The surface covered by the binder lies near the N-terminus of the target, where two helical stretches and their neighbouring loops present a mix of hydrophobic, polar and acidic side chains. The target is the Phage-Barnase-EndoU-ColicinE5/D-RelE like nuclease 2 domain-containing protein from an Anaerolineae bacterium, possibly just one domain of it. The binder is a helical minibinder of 74 residues.

Target sequence: MAKKRKSIVPLTPVQEAFERYSELMPAITDVRGERVEFDLGSYDHLLRYEGRIQYIGWIKETLENPDEIRQHFDKRLPFREIYINTIYVSLDDPTGTPFLVVVDRRIVLNFWTAFVPDAGHLRKARRGKLLWKPKN

Starting binder: MTQEDLRELVRIYQEMFRGGIDSEPLRRLGELLKRNPEISEMLYRVFRRHFPEFMARFPDREAFDRSLRSQLEQ

Co-folded model of the target and the binder:
């Protein structure tokens, strides 16, 4: 059975970063129907790593259309959940880029961070307890 | 636009979203716009989307810009 085709999500130029982030606030409803909240601390965390600003547009797509959601692999962080996705930046991008969105489960979900994982980190992320996966 | 100005913009936006639009955040926004005039159109789009009741008083971007600039004058 063929998987649903993923949307094309271009990188975000720095001058558009604020506008893209404002679309996330105060919250996004994820694929499970759960509210994921965003705050200034989360944005500051992304700004600390200048390269991560360009991925702001991938956050919404990943919360709404992930490949899977898993509990964090570090047992000391049982409240942390990882959305795992593959993002395509253009029609010329046949392989895609792995992308992770990390949230903390409190009363509601709270956005923590997002980044392009290396292969080792991606393998560890996939070891976590499966919380959600699309039905075939 | 510098990283520090971008952080300040995010901070102002969150203050307005959580506590409403008051003269102090508007003045700081006017200062940012003066330093970064290229963000005018983006600010207008964002504010129209997220603060539509406040923004209804401005017929266009130029009116919004004039209002922000007036926050800096005596």

All structures and outcomes here came from computation, and none was measured in an experiment. Each mutant was made from the current lead, the best design up to that point, and compared with it. The first lead was the starting binder, which could not be placed reliably on the target, so its residues had no assignable contacts.

## Mutant 1: R7K/V10D

Both swaps fell in the binder's first helix. Arg7 became another basic residue, and the hydrophobic Val10 became an acid. The pair was predicted to diminish binding. The mutant's position on the target was also uncertain, so no contact could account for the decline.

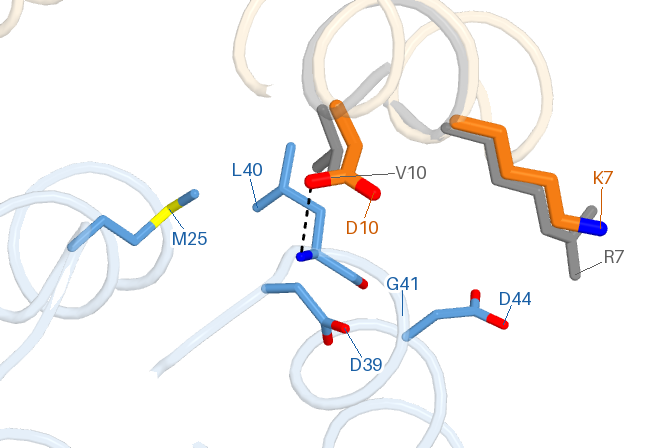
R7K and V10D near target Met25, Asp39, Leu40 and Asp44, with the old binder overlaid on the new pose; in all close-ups old side chains are gray, new ones orange and target residues blue. Dashes in these pictures mark polar contacts in a single prediction; the text counts only contacts that most of the models share.

## Mutant 2: R45Y/R49M

Binder Arg45 and Arg49, a turn apart in helix 3, gave way to tyrosine and methionine. The calculation disfavored the change. Trading two positive charges for greasier side chains produced no dependable binding mode, and the starting design stayed in the lead.

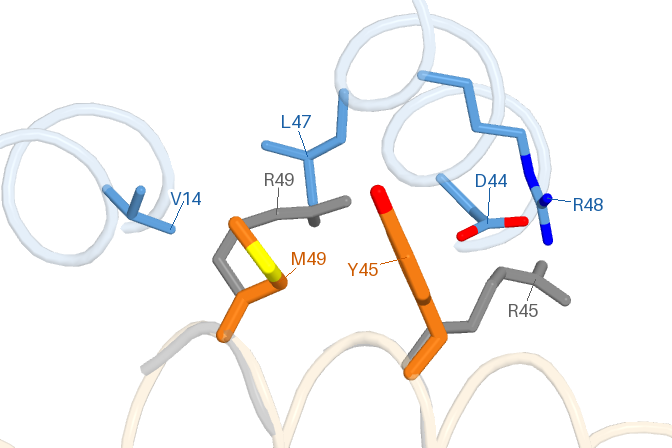
R45Y and R49M near target Val14, Asp44, Leu47 and Arg48, with the old binder overlaid on the new pose.

## Mutant 3: L6M/Y13V/V46E/H50N

This mutant changed binder Leu6 and Tyr13 in helix 1, along with Val46 and His50 in helix 3. It was a poorer predicted binder. Its placement remained unresolved, and none of the four swaps could be singled out.

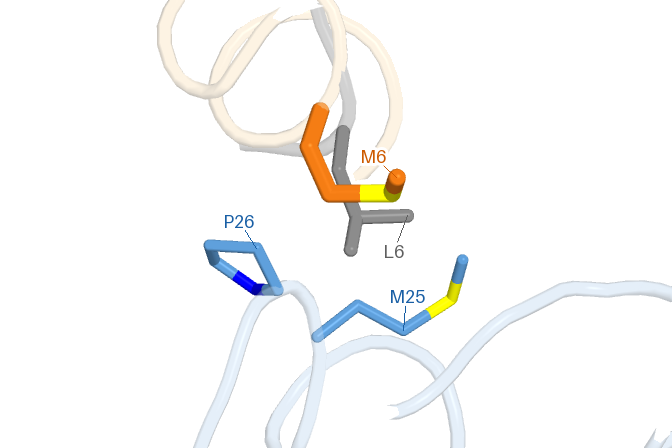
L6M beside target Met25 and Pro26, with the old binder overlaid on the new pose.

## Mutant 4: V10D/Q14D

Aspartates replaced binder Val10 and Gln14, on successive turns of helix 1. They were expected to reduce affinity. There was no trustworthy complex to inspect, but aspartate is a weak helix former, and two so close together may have destabilized the helix.

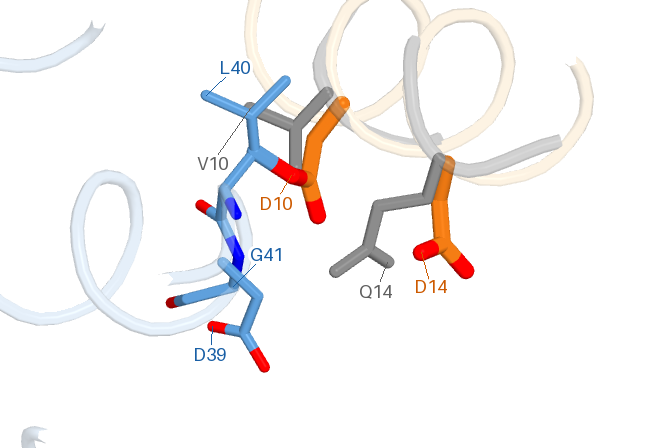
V10D and Q14D near target Asp39, Leu40 and Gly41, with the old binder overlaid on the new pose.

## Mutant 5: V10A/Y13F/Q14R/V46L

In helix 1 of the binder, Val10 was shortened, Tyr13 lost its hydroxyl and Gln14 became basic, while Val46 in helix 3 grew to leucine. Predicted binding was essentially unchanged. The binder still had no settled position, and the swaps were not kept.

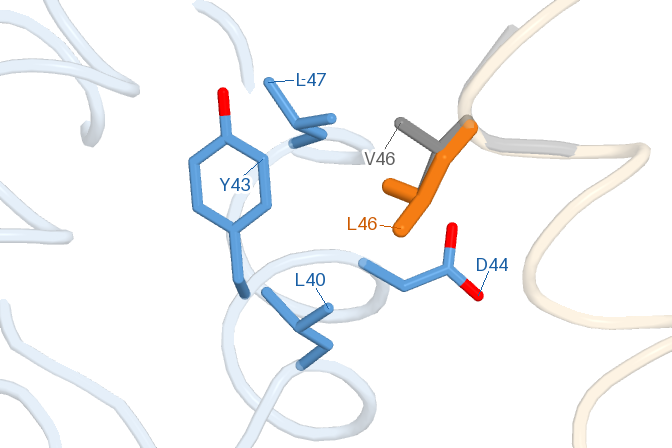
V46L near target Leu40, Tyr43, Asp44 and Leu47, with the old binder overlaid on the new pose.

## Mutant 6: V10D/F17A/V46Y/D65N

Here aspartate at binder position 10 was combined with removal of the Phe17 ring, a tyrosine in place of Val46, and neutralization of Asp65 in helix 5. The set was disfavored by the calculation. Helix 1 had lost two hydrophobic side chains, a plausible cost, though the model was too uncertain to confirm it.

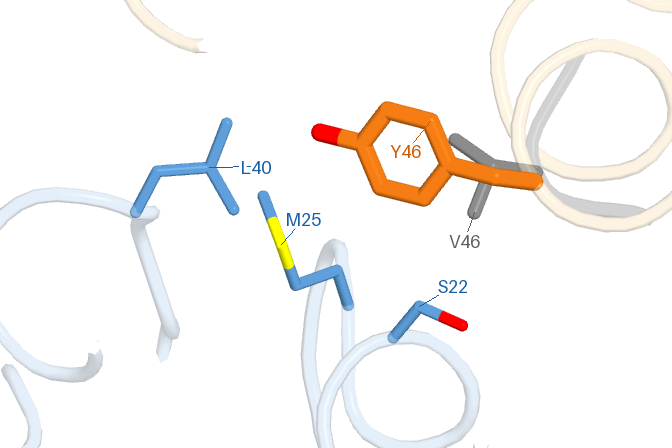
V46Y near target Ser22, Met25 and Leu40, with the old binder overlaid on the new pose.

## Mutant 7: V10M/E24D

Binder Val10 was exchanged for the longer, more flexible methionine, and Glu24 in helix 2 for the shorter acid. A poorer predicted binder resulted. Keeping position 10 hydrophobic did not yield a defined interface in this pairing, and the cause of the loss was unclear.

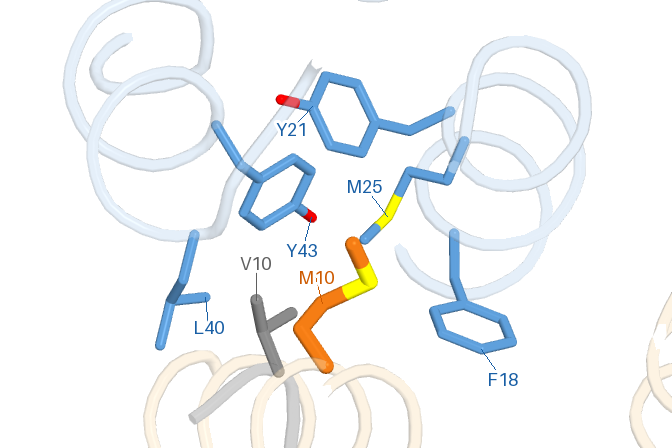
V10M among target Phe18, Tyr21, Met25, Leu40 and Tyr43.

## Mutant 8: V10D/R11E/Q14D/V46Y

Acids replaced binder Val10, Arg11 and Gln14, and tyrosine replaced Val46. This combination was predicted to diminish binding, and again no reliable placement emerged. Every mutant carrying V10D had now fallen behind the start, which suggested that an acid is unwelcome there, although it never appeared alone.

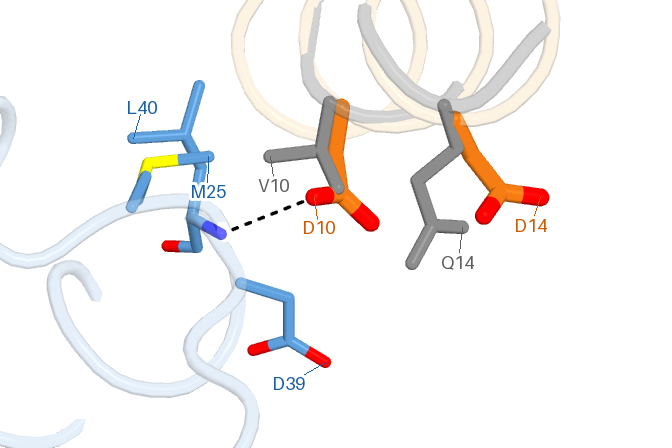
V10D and Q14D near target Met25, Asp39 and Leu40, with the old binder overlaid on the new pose.

## Mutant 9: Y13L/M42A

Binder Tyr13 in helix 1 became leucine and Met42 in helix 3 became alanine, neither having had a known partner. The swaps were predicted to boost binding, and this mutant became the current lead.

A well-defined complex appeared for the first time. Binder Leu13 rested against target Phe18, Ser22 and Met25, whereas Ala42 only grazed target Glu19. Leucine may fit this largely nonpolar patch better than a bulky, hydroxyl-bearing ring. Hydrophobicity alone was probably not enough, since valine and phenylalanine at position 13 had brought no gain in mutants 3 and 5. Because the two swaps arrived together, the credit could not be divided.

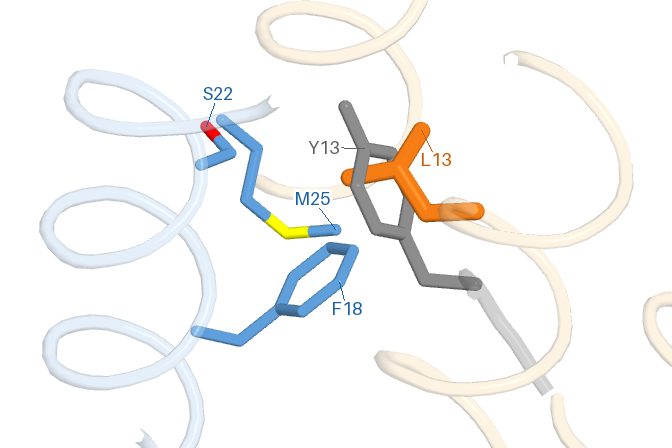
Y13L beside target Phe18, Ser22 and Met25.

## Mutant 10: L6I/R7Y/Q14R/V46H

All four replaced residues touched the target in the current lead. Binder Leu6 lay against target Phe18, Tyr43 and Leu47, and binder Arg7 formed a salt bridge with target Asp44. Binder Gln14 met target Met25, and binder Val46 met target Phe18, Glu19 and Ser22.

The swaps were expected to reduce affinity sharply, and the binder no longer held a definite position. Tyrosine cannot replace the charge pairing with target Asp44, and histidine brings a polar ring next to target Phe18. Either could have contributed.

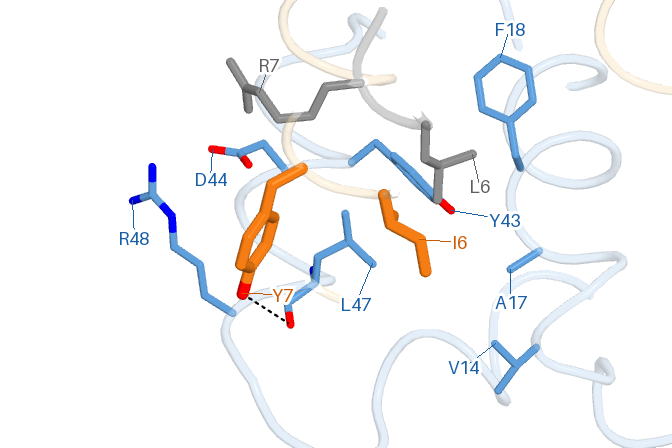
L6I and R7Y near target Phe18, Tyr43, Asp44 and Leu47.

## Mutant 11: M1Y/H50S

Binder Met1, in the N-terminal loop, had no persistent contact. Binder His50, in helix 3, leaned on target Ser22 and hydrogen-bonded to its backbone. With tyrosine and serine in their places, the design was a much poorer predicted binder, and its docking became uncertain. Serine is probably too short to reproduce the histidine's hydrogen bond, although an effect of the new tyrosine could not be excluded.

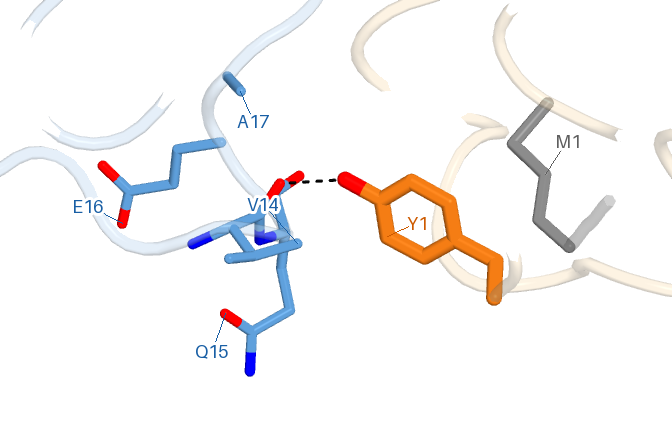
M1Y near target Val14, Gln15, Glu16 and Ala17.

## Mutant 12: Q3I/L6A/A42M/E73D

In helix 1, binder Gln3 made only faint contact with target Leu47, while binder Leu6 sat against target Phe18, Tyr43 and Leu47. Binder Ala42 just reached target Glu19, and binder Glu73, in the C-terminal loop, had no lasting partner. The calculation strongly favored this set of swaps, and the mutant took over as the current lead.

The restored binder Met42 spread across target Leu11, Gln15, Phe18 and Glu19. Binder Ala6 kept only target Tyr43, Ile3 brushed target Val14 and Leu47, and Asp73 stayed clear of the interface. Elsewhere, binder Val10 gained contact with target Phe18, and target Gln15 picked up binder Met1 and a hydrogen bond from binder Glu38. Binder Leu43 and Val46 both left target Phe18, and Val46 also left Glu19.

One reading is that the smaller residue at position 6 let the helices settle differently around target Phe18, while methionine filled space that alanine had left empty. No swap was tested alone. The return of Met42 did suggest that leucine at position 13 had been the useful part of mutant 9.

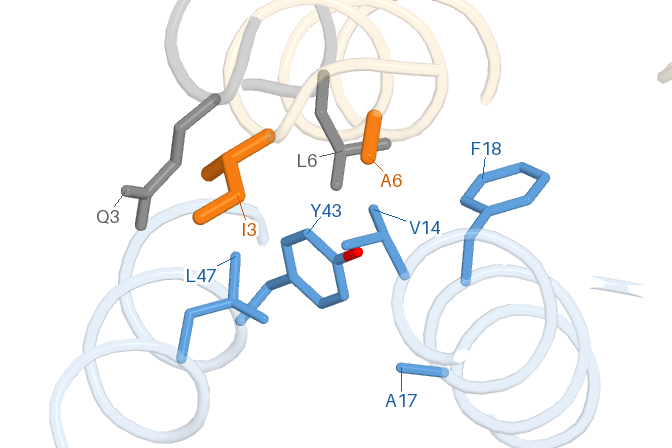
L6A and Q3I near target Val14, Phe18, Tyr43 and Leu47.

## Mutant 13: M1S/L13W/Q14M/M42Y

In the current lead, binder Met1 touched target Val14 and Gln15, and binder Leu13 touched target Phe18 and Met25. Binder Gln14 lay along target Asp39 and Leu40, hydrogen-bonding to the latter's backbone, and binder Met42 covered the patch from target Leu11 to Glu19.

Replacing all four was predicted to diminish binding severely, and no dependable complex remained. Two large rings may have crowded target Phe18, and methionine could not supply the glutamine's side-chain hydrogen bond.

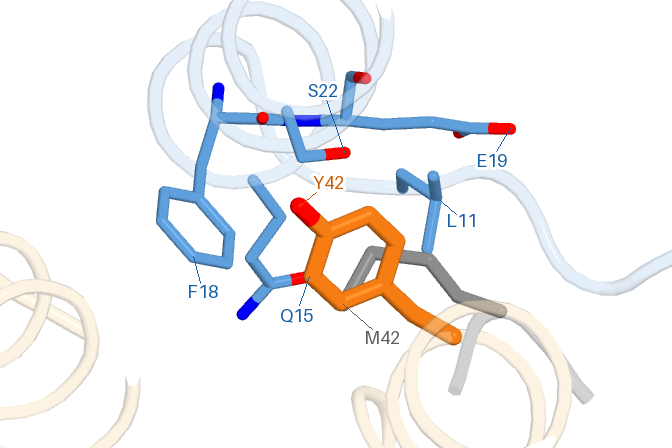
M42Y beside target Leu11, Gln15, Phe18, Glu19 and Ser22.

## Mutant 14: M1F/L9V/L13F/F17M

These swaps exchanged one hydrophobic side chain for another. Binder Met1 had contacted target Val14 and Gln15, binder Leu9 and Leu13 had shared target Phe18, and Leu13 had also reached Met25. Binder Phe17 had covered target Met25 and Pro26. The outcome was a far poorer predicted binder.

Binder Phe1 and Val9 retained the old partners, but Phe13 lost target Met25, and Met17 merely skimmed it and no longer reached Pro26. Binder Val10, Arg11 and Gln14 lost target Tyr21, Leu40 and Asp39, respectively, while binder Val46 regained target Phe18 and Glu19. Helix 1 appeared to have loosened, implying that shape matters here as well as hydrophobicity.

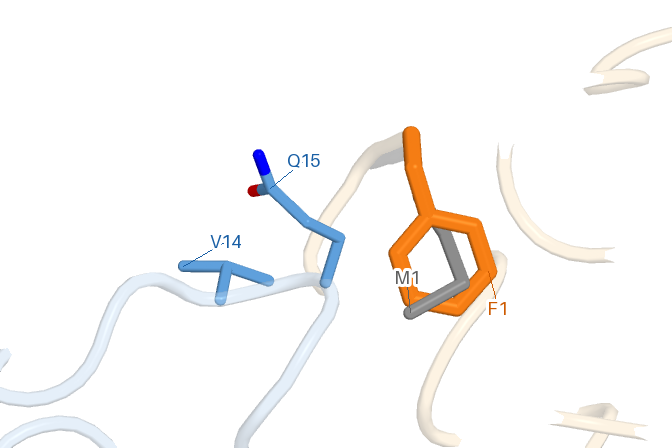
M1F beside target Val14 and Gln15, with the old binder overlaid on the new pose.

## Mutant 15: F17D/E38K

Aspartate replaced binder Phe17, which had rested on target Met25 and Pro26. Lysine replaced binder Glu38, the helix 3 residue hydrogen-bonded to target Gln15. A large reduction in affinity was expected, and the binder could no longer be positioned with confidence. A carboxylate is a poor cover for methionine and proline, and the charge reversal probably disturbed the hydrogen bond too.

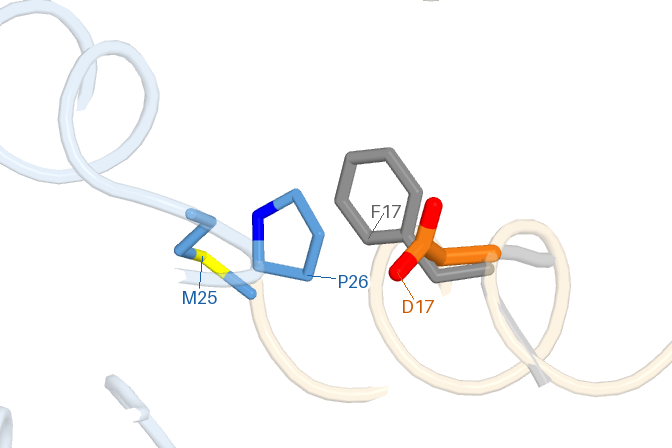
F17D near target Met25 and Pro26, with the mutant overlaid on the earlier design's pose.

## Mutant 16: R7G/R11L/F17W/R49Y

Binder Arg7 had run along target Leu40 and Tyr43 and formed the salt bridge to Asp44. Binder Arg11 had touched target Leu40, binder Phe17 target Met25 and Pro26, and binder Arg49 target Glu23. The calculation heavily disfavored the four swaps.

The binder adopted a different pose. Its Gly7 and Leu11 had no stable contacts, its Trp17 moved to target Gln15, and its Tyr49 lay against target Val14, Leu47 and Ile53. Removing three arginines that faced an acid-rich surface may have taken away what oriented the binder.

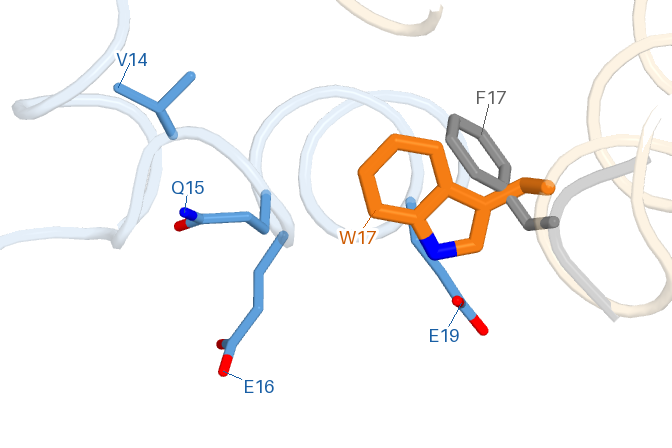
F17W near target Val14, Gln15, Glu16 and Glu19, with the old binder overlaid on the new pose.

## Mutant 17: R11K/I39S

Binder Arg11 in helix 1 had leaned on target Leu40, and binder Ile39 in helix 3 on target Gln15. Lysine and serine at these positions were predicted to diminish binding greatly.

Neither new residue held a steady contact, and the binder shifted. Its Met1 left target Val14 and Gln15, and its Ala6 moved from target Tyr43 to Leu47. Binder Phe17 now touched target Leu40, and binder Arg45 lay against target Glu19. Lysine preserved the charge, so the loss more likely reflected arginine's shape, isoleucine's nonpolar bulk, or both.

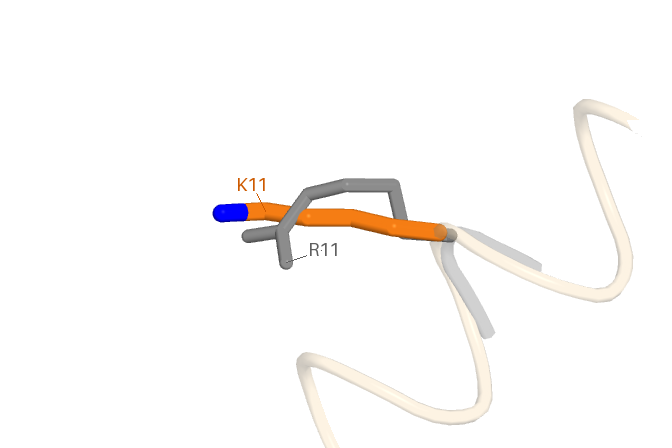
R11K with the old binder overlaid on the new pose and no target residue close enough to be drawn.

## Mutant 18: L9Y/R49K

Binder Leu9 had bordered target Phe18, and binder Arg49 had rested against target Glu23. The swaps to tyrosine and lysine were expected to reduce affinity substantially.

Binder Tyr9 still met target Phe18, but Lys49 was only marginally in reach of target Glu23. Binder Leu13 and Val46 gained target Ser22, and Val46 also gained Glu19. These modest changes did not explain so large a drop, though the tyrosine may have strained the fit around target Phe18.

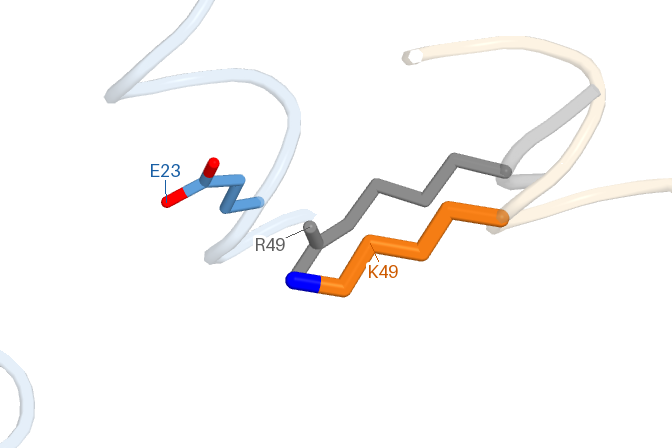
R49K beside target Glu23.

## The best design and what the target wants

Mutant 12 was the best design overall, a far better predicted binder than the start, with a confidently modelled interface. Its net changes were Q3I, L6A, Y13L and E73D, since position 42 had returned to methionine.

Final binder: MTIEDARELVRILQEMFRGGIDSEPLRRLGELLKRNPEISEMLYRVFRRHFPEFMARFPDREAFDRSLRSQLDQ

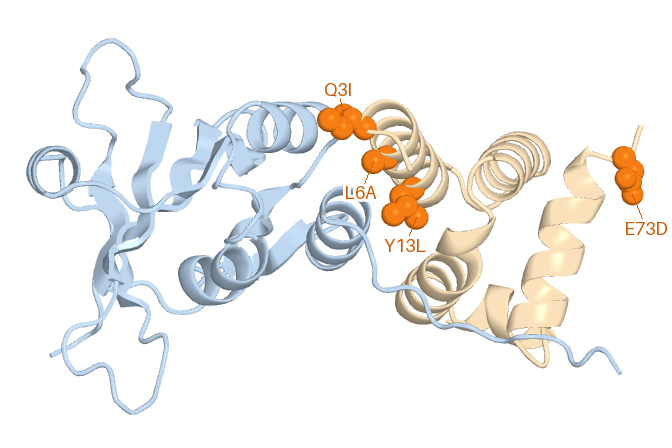
The whole final complex, with the target pale blue, the binder pale orange and the side chains that differ from the start shown as orange spheres.

The predictions favored a hydrophobic centre built from binder helices 1 and 3. Binder Leu9, Val10, Leu13 and Met42 surrounded target Phe18, with Val10 also reaching target Tyr21, Met25, Leu40 and Tyr43. These positions appeared to need aliphatic side chains or methionine. The best design also had a small alanine at position 6 against target Tyr43, phenylalanine at 17 over target Met25 and Pro26, and Met1 and Ile39 beside target Gln15.

Around that centre, the predictions favored arginines facing the target's acids. Binder Arg7 formed a salt bridge with target Asp44 and binder Arg45 with target Glu19, while binder Arg49 lay on target Glu23 and binder Arg11 on target Leu40. Hydrogen bonds completed the rim: binder Gln14 to the backbone of target Leu40, binder His50 to the backbone of target Ser22, and binder Glu38 to target Gln15.

The calculations disfavored mutants with acids at binder positions 10, 14 or 17, with new aromatic rings at 9, 13 or 42 once the interface had formed, or with any of these arginines replaced, even by lysine. Every mutant carried several swaps, so these preferences are inferences from combinations.